Nanobody design against an endosialidase from Eubacteriales

Target endosialidase sequence: MKLEKLISAAKGLLNFGDCESVEKQKQEGFELDGNIYNIKSHKEITRLEKNSYLLYESVPGTVVTDFCVGASEVTFTVNGVEPVQVTLGLEPDAEYRLLINSTQVGKVNANHSGKISFSLSFDAGAQKIKMEKK

Starting nanobody, numbered sequentially rather than by an antibody scheme: EVQLVESGGGLVQPGGSLRLSCAASGFTSPLLFAAWFRQAPGKEREFVAESIWRSDTDYGASVVGRFTMSRDDSKNTVYLQMNSLRAEDTAVYYCAAVRLTYLTGTYAYWGQGTLVTVSS

Predicted starting complex, target first:
Amino acid sequence: MKLEKLISAAKGLLNFGDCESVEKQKQEGFELDGNIYNIKSHKEITRLEKNSYLLYESVPGTVVTDFCVGASEVTFTVNGVEPVQVTLGLEPDAEYRLLINSTQVGKVNANHSGKISFSLSFDAGAQKIKMEKK
Amino acid sequence: EVQLVESGGGLVQPGGSLRLSCAASGFTSPLLFAAWFRQAPGKEREFVAESIWRSDTDYGASVVGRFTMSRDDSKNTVYLQMNSLRAEDTAVYYCAAVRLTYLTGTYAYWGQGTLVTVSS
């Protein structure tokens, strides 16, 4: 699966990814609200950087829609083919609550570089994610 | 039990190179995050580099372009190649890691550190 554009914005929300291509697809310098985004995506990875810092990554690749970074939460819809490991760039050492399809899965502190990682599968289709700061 | 052991520290001249190793033992699953930190006397601990399993490495601004982190998952070992060393790189270098789990955050394991001294 892949989006018509590798990265786009609608209503201030980001949409990105191509998890079917064999060759890495890249776009650099996508601007939104004063920030610069770089995307690389194909069947083996989807990685979005904001101002050169990791914001979202999945291994293997995914397609992400309605990606929103709010004051205290990150929300998005994600779909893919194979089970994936998702990593988010968040506030270092802060505690977060993960919700998948509105169900709380657990709480964890981001590491010293601001990362949290979690597993997903797509047997039930696209998954709705909320990573909420506590 | 799970242990991280750093090695390869020592005295080196400015402009020199040094390679640090961090051997992990007691793990039954891959390391998700593996990272290097450093602490100079009287200073806060500073992020140096972090590797995500099956992904790229992130570097701290003060070392990007000079340091290269790599992993050998078959040996459960991570490395830090330090080139173009400067006096301000003098610090105790720590390895930190956490295993791959379904929801993973901060590091669970820390090594005891290895001293790097950059001095003429």

All structures and outcomes here were computed predictions, and no binding was measured.

1. The first candidate changed glutamate 50 to glutamine in CDR2 and threonine 106 to serine in CDR3. Predicted affinity fell sharply. Glu50 had formed a salt bridge with target Lys115 and hydrogen bonds with target Asn111 and Ser113, while Thr106 had paired backbones with target Asn109. The model could not place the variant reliably. Losing the charge was a plausible cause, but the two mutations were not separated.

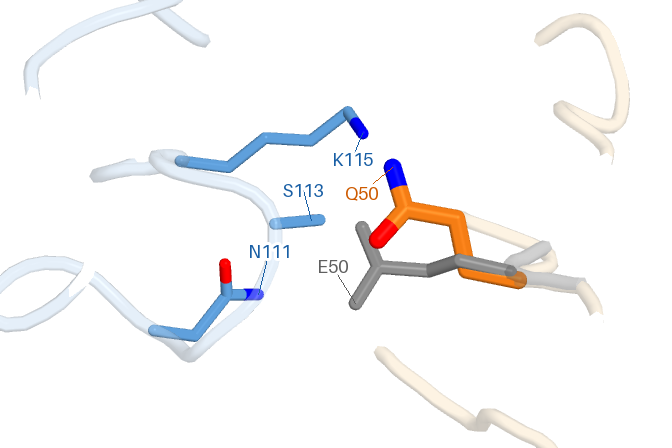
Glutamate 50 to glutamine, overlaid on the earlier pose, with the old side chain gray, the new one orange and target Asn111, Ser113 and Lys115 blue. In every panel, a dashed line is a polar contact in that particular model; only those that persist from model to model count as bonds in the text.

2. Mutating tyrosine 102 to tryptophan in CDR3 left predicted binding essentially unchanged, and the starting design was retained. Either aromatic residue rested against target Val105 and made a backbone hydrogen bond with target Ser119, so the larger ring apparently added little. Elsewhere, binder Thr106 lost contact with target Asn111.

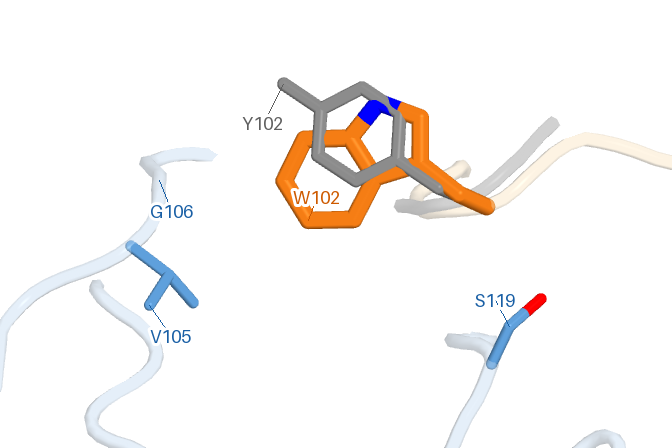
Tyrosine 102 to tryptophan, beside target Val105, Gly106 and Ser119.

3. Phenylalanine 33 to arginine in CDR1, with leucine 100 to proline in CDR3, was predicted to impair binding severely. The Phe33 ring had lain against target Thr87, Asn111, Lys115 and Ser117, and Leu100 against target Gln85. No dependable complex emerged. A positive charge near target Lys115 or a proline constraining the loop could each have been responsible.

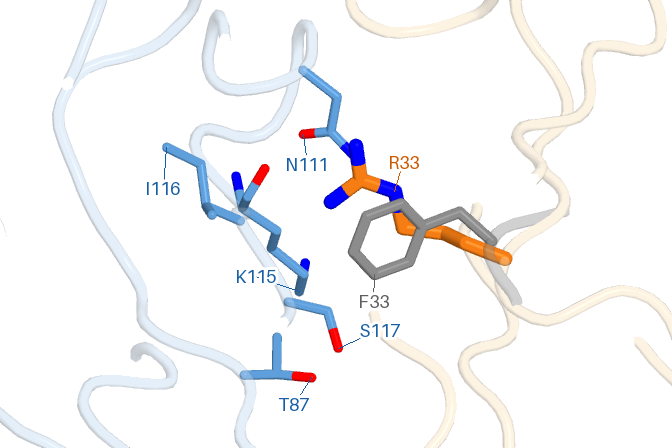
Phenylalanine 33 to arginine, overlaid on the earlier pose, with target Thr87, Asn111, Lys115 and Ser117.

4. With isoleucine 52 changed to arginine in CDR2, predicted binding was reduced. Ile52 had touched target Thr87 and Lys115. Arginine gained a salt bridge with target Glu57 but brought its charge close to target Arg47 and Lys115. Among other shifts, binder Glu50 lost its salt bridge to that lysine, suggesting that the new ion pair cost more than it returned.

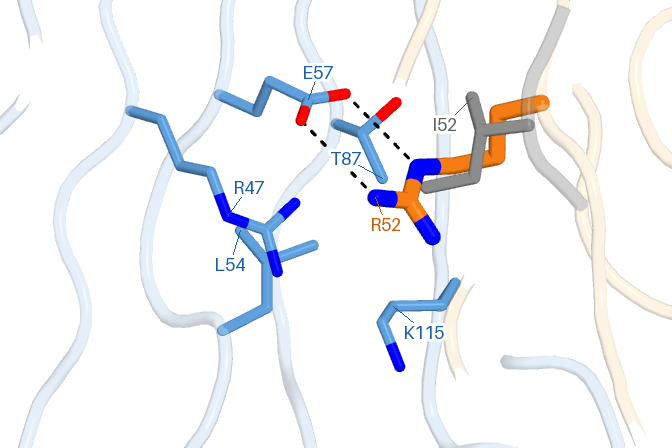
Isoleucine 52 to arginine, among target Arg47, Glu57, Thr87 and Lys115.

5. Two CDR3 mutations, leucine 103 to tyrosine and tyrosine 107 to arginine, made the nanobody far less likely to bind, by the model. Leu103 had occupied a nonpolar patch of target Leu98, Gly106 and Val108, and Tyr107 had leaned on target Asn111 and His112. The variant's placement was uncertain, so crowding at the patch and loss of the ring at 107 both remained possible explanations.

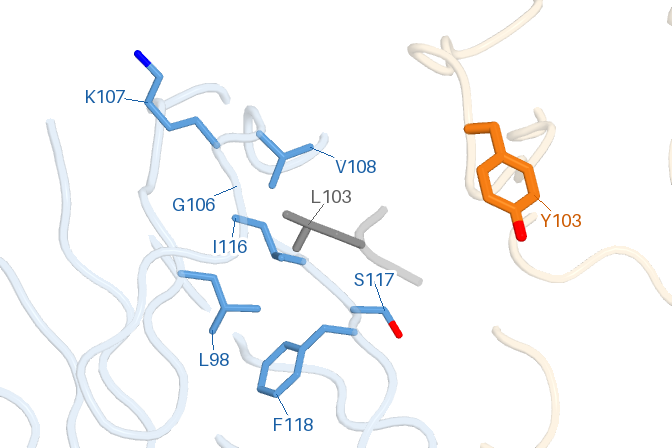
Leucine 103 to tyrosine, overlaid on the earlier pose, with target Leu98, Gly106, Val108 and Phe118.

6. Combining phenylalanine 33 to threonine in CDR1 with aspartate 58 to leucine in CDR2 was computed to be highly unfavorable. Asp58 had formed salt bridges with target Arg47 and Lys115, which leucine could not make, and threonine offered much less surface than the Phe33 ring. Either loss could have explained why the model found no convincing binding mode.

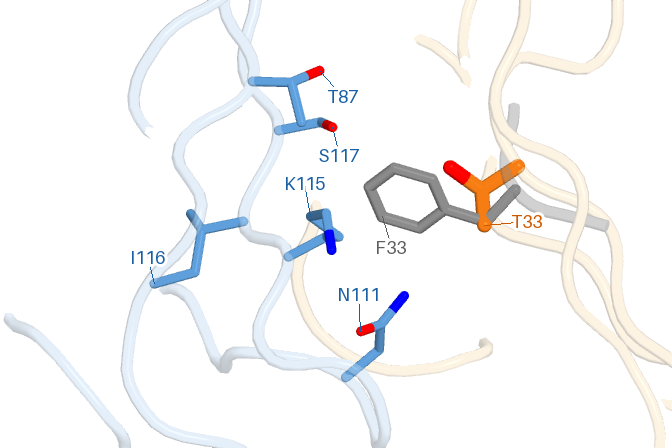
Phenylalanine 33 to threonine, with target Thr87, Asn111, Lys115 and Ser117.

7. On mutating alanine 108 to aspartate in CDR3, predicted affinity rose, and this candidate became the best design so far. Neither residue touched the target consistently, and the only change elsewhere was that binder Thr106 lost contact with target Asn111. The contacts did not explain the gain. Asp108 was carried forward.

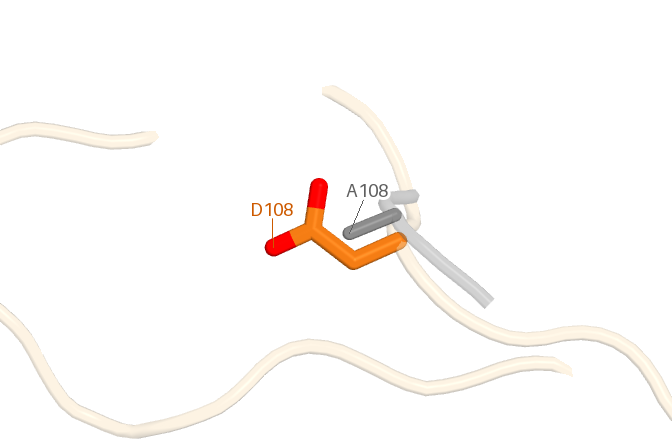
Alanine 108 to aspartate, with no target residue near enough to be drawn.

8. Changing arginine 54 to glycine in CDR2 reduced predicted binding relative to the Asp108 design. Arg54 had rested on target Val59, whereas glycine only grazed target Ile45 and Val59. The long arginine side chain probably supplied useful nonpolar contact, although added loop flexibility may also have mattered.

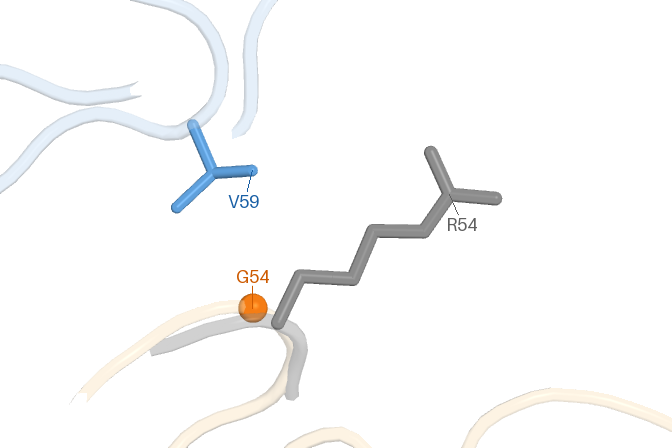
Arginine 54 to glycine, next to target Val59.

9. This candidate joined arginine 54 to valine in CDR2 with threonine 101 to histidine and leucine 103 to serine in CDR3. Predicted affinity fell steeply, and the complex could not be modelled with confidence. Arg54 had touched target Val59, Thr101 had made a backbone-mediated hydrogen bond with target Gln85, and Leu103 had covered target Gly106 and Val108. Small, polar serine seemed poorly suited to that patch, but no mutation could be blamed individually.

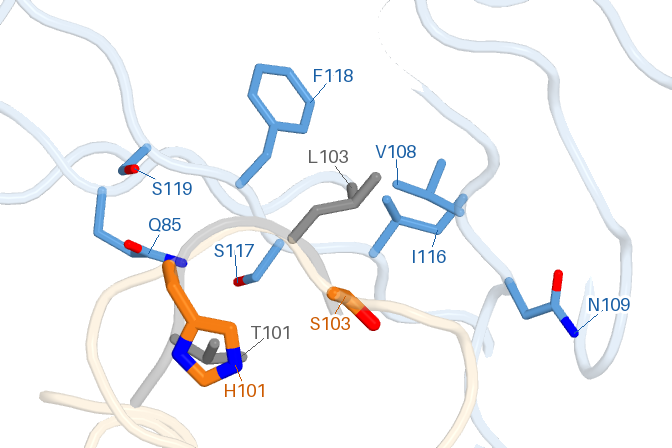
Leucine 103 to serine and threonine 101 to histidine, with target Gln85, Val108, Ser117 and Phe118.

10. Tyrosine 107 to phenylalanine in CDR3 was predicted to impair binding greatly. Tyr107 had hydrogen-bonded to target Asn111 and lain against both that residue and target His112. Phenylalanine kept only the packing against Asn111. Since the residues differed by just a hydroxyl, that group probably both supplied the bond and positioned the ring.

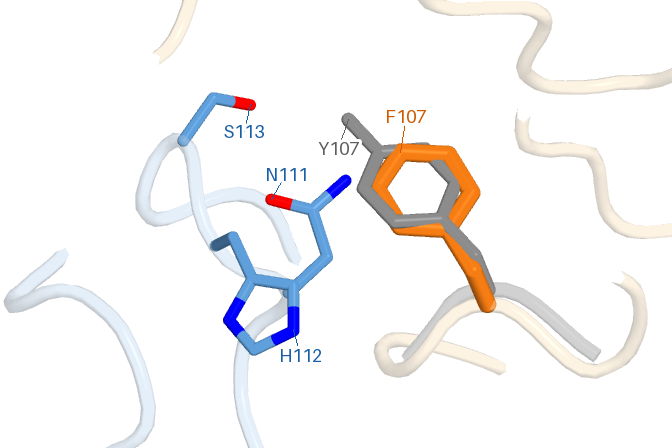
Tyrosine 107 to phenylalanine, beside target Asn111, His112 and Ser113.

11. By the model, mutating leucine 32 to valine in CDR1 made binding much less likely. Leu32 had touched target Ser117, and the variant had no trustworthy docking arrangement. The shorter, beta-branched valine may have altered the loop next to binder Phe33, since the one contact hardly explained so large an effect.

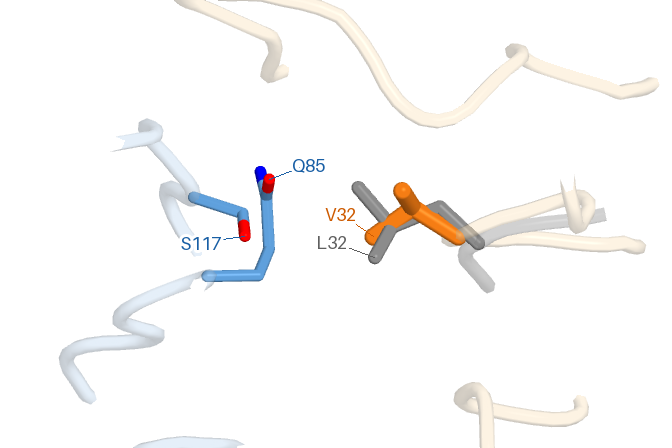
Leucine 32 to valine, near target Gln85 and Ser117.

12. Isoleucine 52 to valine in CDR2 was computed to be unfavorable. Both side chains met target Lys115, so the contacts offered no clear reason. Together with the arginine in candidate 4, the result suggested that this site preferred a nonpolar side chain of isoleucine's size.

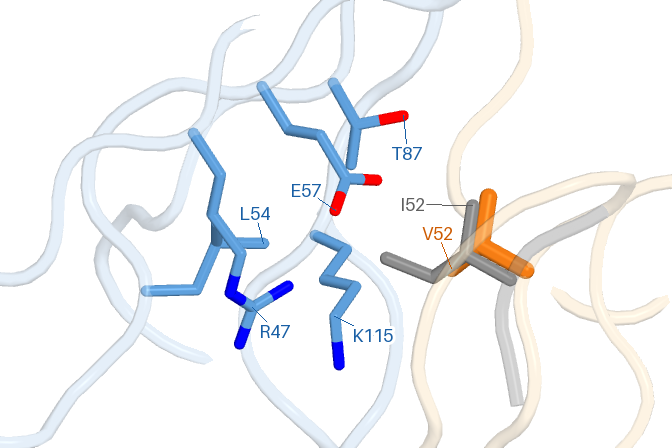
Isoleucine 52 to valine, among target Arg47, Glu57, Thr87 and Lys115.

13. After threonine 106 was changed to arginine in CDR3, predicted binding was greatly reduced. Thr106 had sat against target Asn109, and the model could not settle on a position for the variant. A long, charged side chain may have fitted poorly where the loop ran close to the target strand.

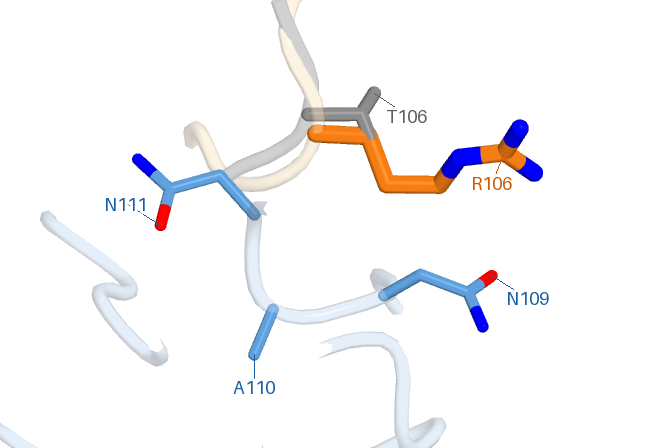
Threonine 106 to arginine, alongside target Asn109, Ala110 and Asn111.

14. The next candidate changed aspartate 56 to arginine in CDR2, and predicted affinity fell a long way. The salt bridge from Asp56 to target Lys40 disappeared. Arginine paired with target Glu49 instead, but also pressed against the positively charged target Arg47. As in candidate 4, a new salt bridge apparently could not offset placing positive charge in this basic region.

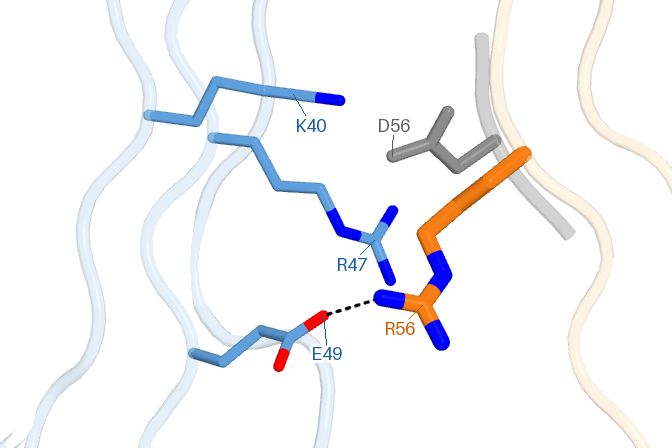
Aspartate 56 to arginine, with target Lys40, Arg47 and Glu49.

15. Serine 55 to glycine in CDR2 came with threonine 101 to asparagine and tyrosine 102 to tryptophan in CDR3. The set was predicted to improve binding and was carried forward. Gly55 gave up serine's hydrogen bond to target Glu57, but neighbouring binder Asp56 gained a backbone-mediated bond to that glutamate, despite their like charges, and a contact with target Arg47. Asn101 and Trp102 preserved the backbone-mediated bonds to target Gln85 and Ser119, and Trp102 restored a contact with target Val105. Glycine may have let CDR2 settle differently, but credit could not be assigned, and tryptophan alone had been neutral in candidate 2.

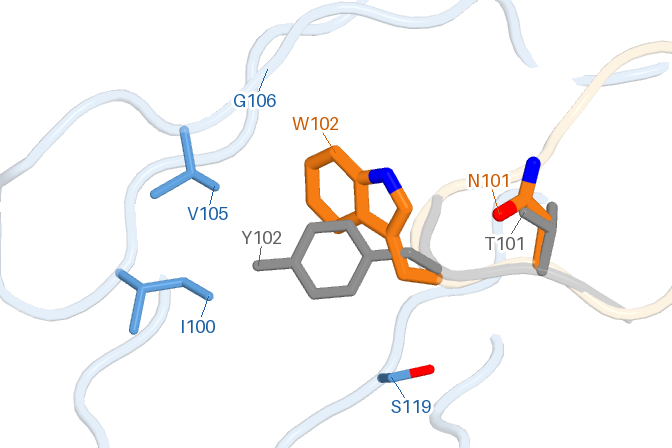
Tyrosine 102 to tryptophan and threonine 101 to asparagine, with target Ile100, Val105, Gly106 and Ser119.

16. With valine 98 to threonine and threonine 104 to valine, both in CDR3, predicted binding improved over the best design so far, and both mutations were kept. Position 98 made no persistent target contact before or after. Val104 retained threonine's backbone pairing with target Ser117, while binder Leu32 lost contact with that serine. These contacts left the gain unexplained, and neither mutation was tested alone.

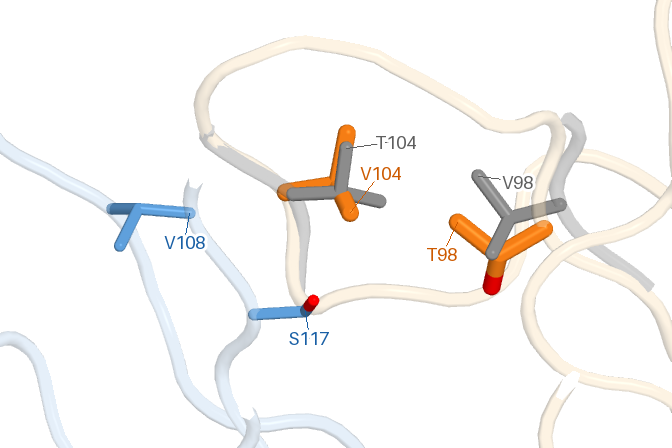
Threonine 104 to valine and valine 98 to threonine, with target Val108 and Ser117.

Candidate 16 was the best design overall, carrying Gly55, Thr98, Asn101, Trp102, Val104 and Asp108. Its interface was modelled confidently, and its predicted binding was far better than that of the starting design.

Final sequence: EVQLVESGGGLVQPGGSLRLSCAASGFTSPLLFAAWFRQAPGKEREFVAESIWRGDTDYGASVVGRFTMSRDDSKNTVYLQMNSLRAEDTAVYYCAATRLNWLVGTYDYWGQGTLVTVSS

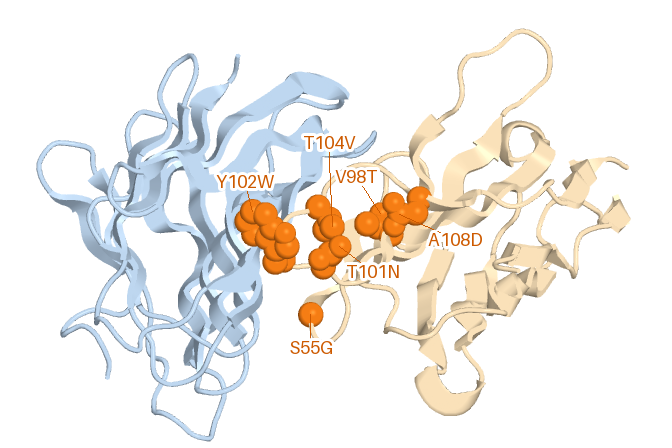
The whole final complex, with the target pale blue, the binder pale orange and side chains that differ from the start as orange spheres.

The predictions favored an acidic CDR2 facing the target's basic residues: Glu50 paired with target Lys115, Asp56 with target Lys40, and Asp58 with target Arg47 and Lys115. Of these acids, only Asp56 was mutated alone. Nearby, the model preferred isoleucine at 52 and arginine over glycine at 54, against target Val59. The aromatic Phe33 covered target Thr87, Lys115 and Ser117, though it too was changed only in combinations.

In CDR3, the predictions favored backbone pairing of positions 102, 104 and 106 with target Ser119, Ser117 and Asn109. This went with an aromatic ring at 102, leucine at 103 over target Gly106 and Val108, and compact, beta-branched residues at 104 and 106. Position 107 called for tyrosine with its hydroxyl, beside target Asn111 and His112. Binder framework residues Phe37, Arg45, Phe47 and Trp110, never mutated, surrounded the target loop at His112 and Ser113.

By the model, the changes to avoid were arginine at 52, 56 or 106, even where it offered a new salt bridge, and seemingly conservative trims of Leu32, Ile52 or Tyr107.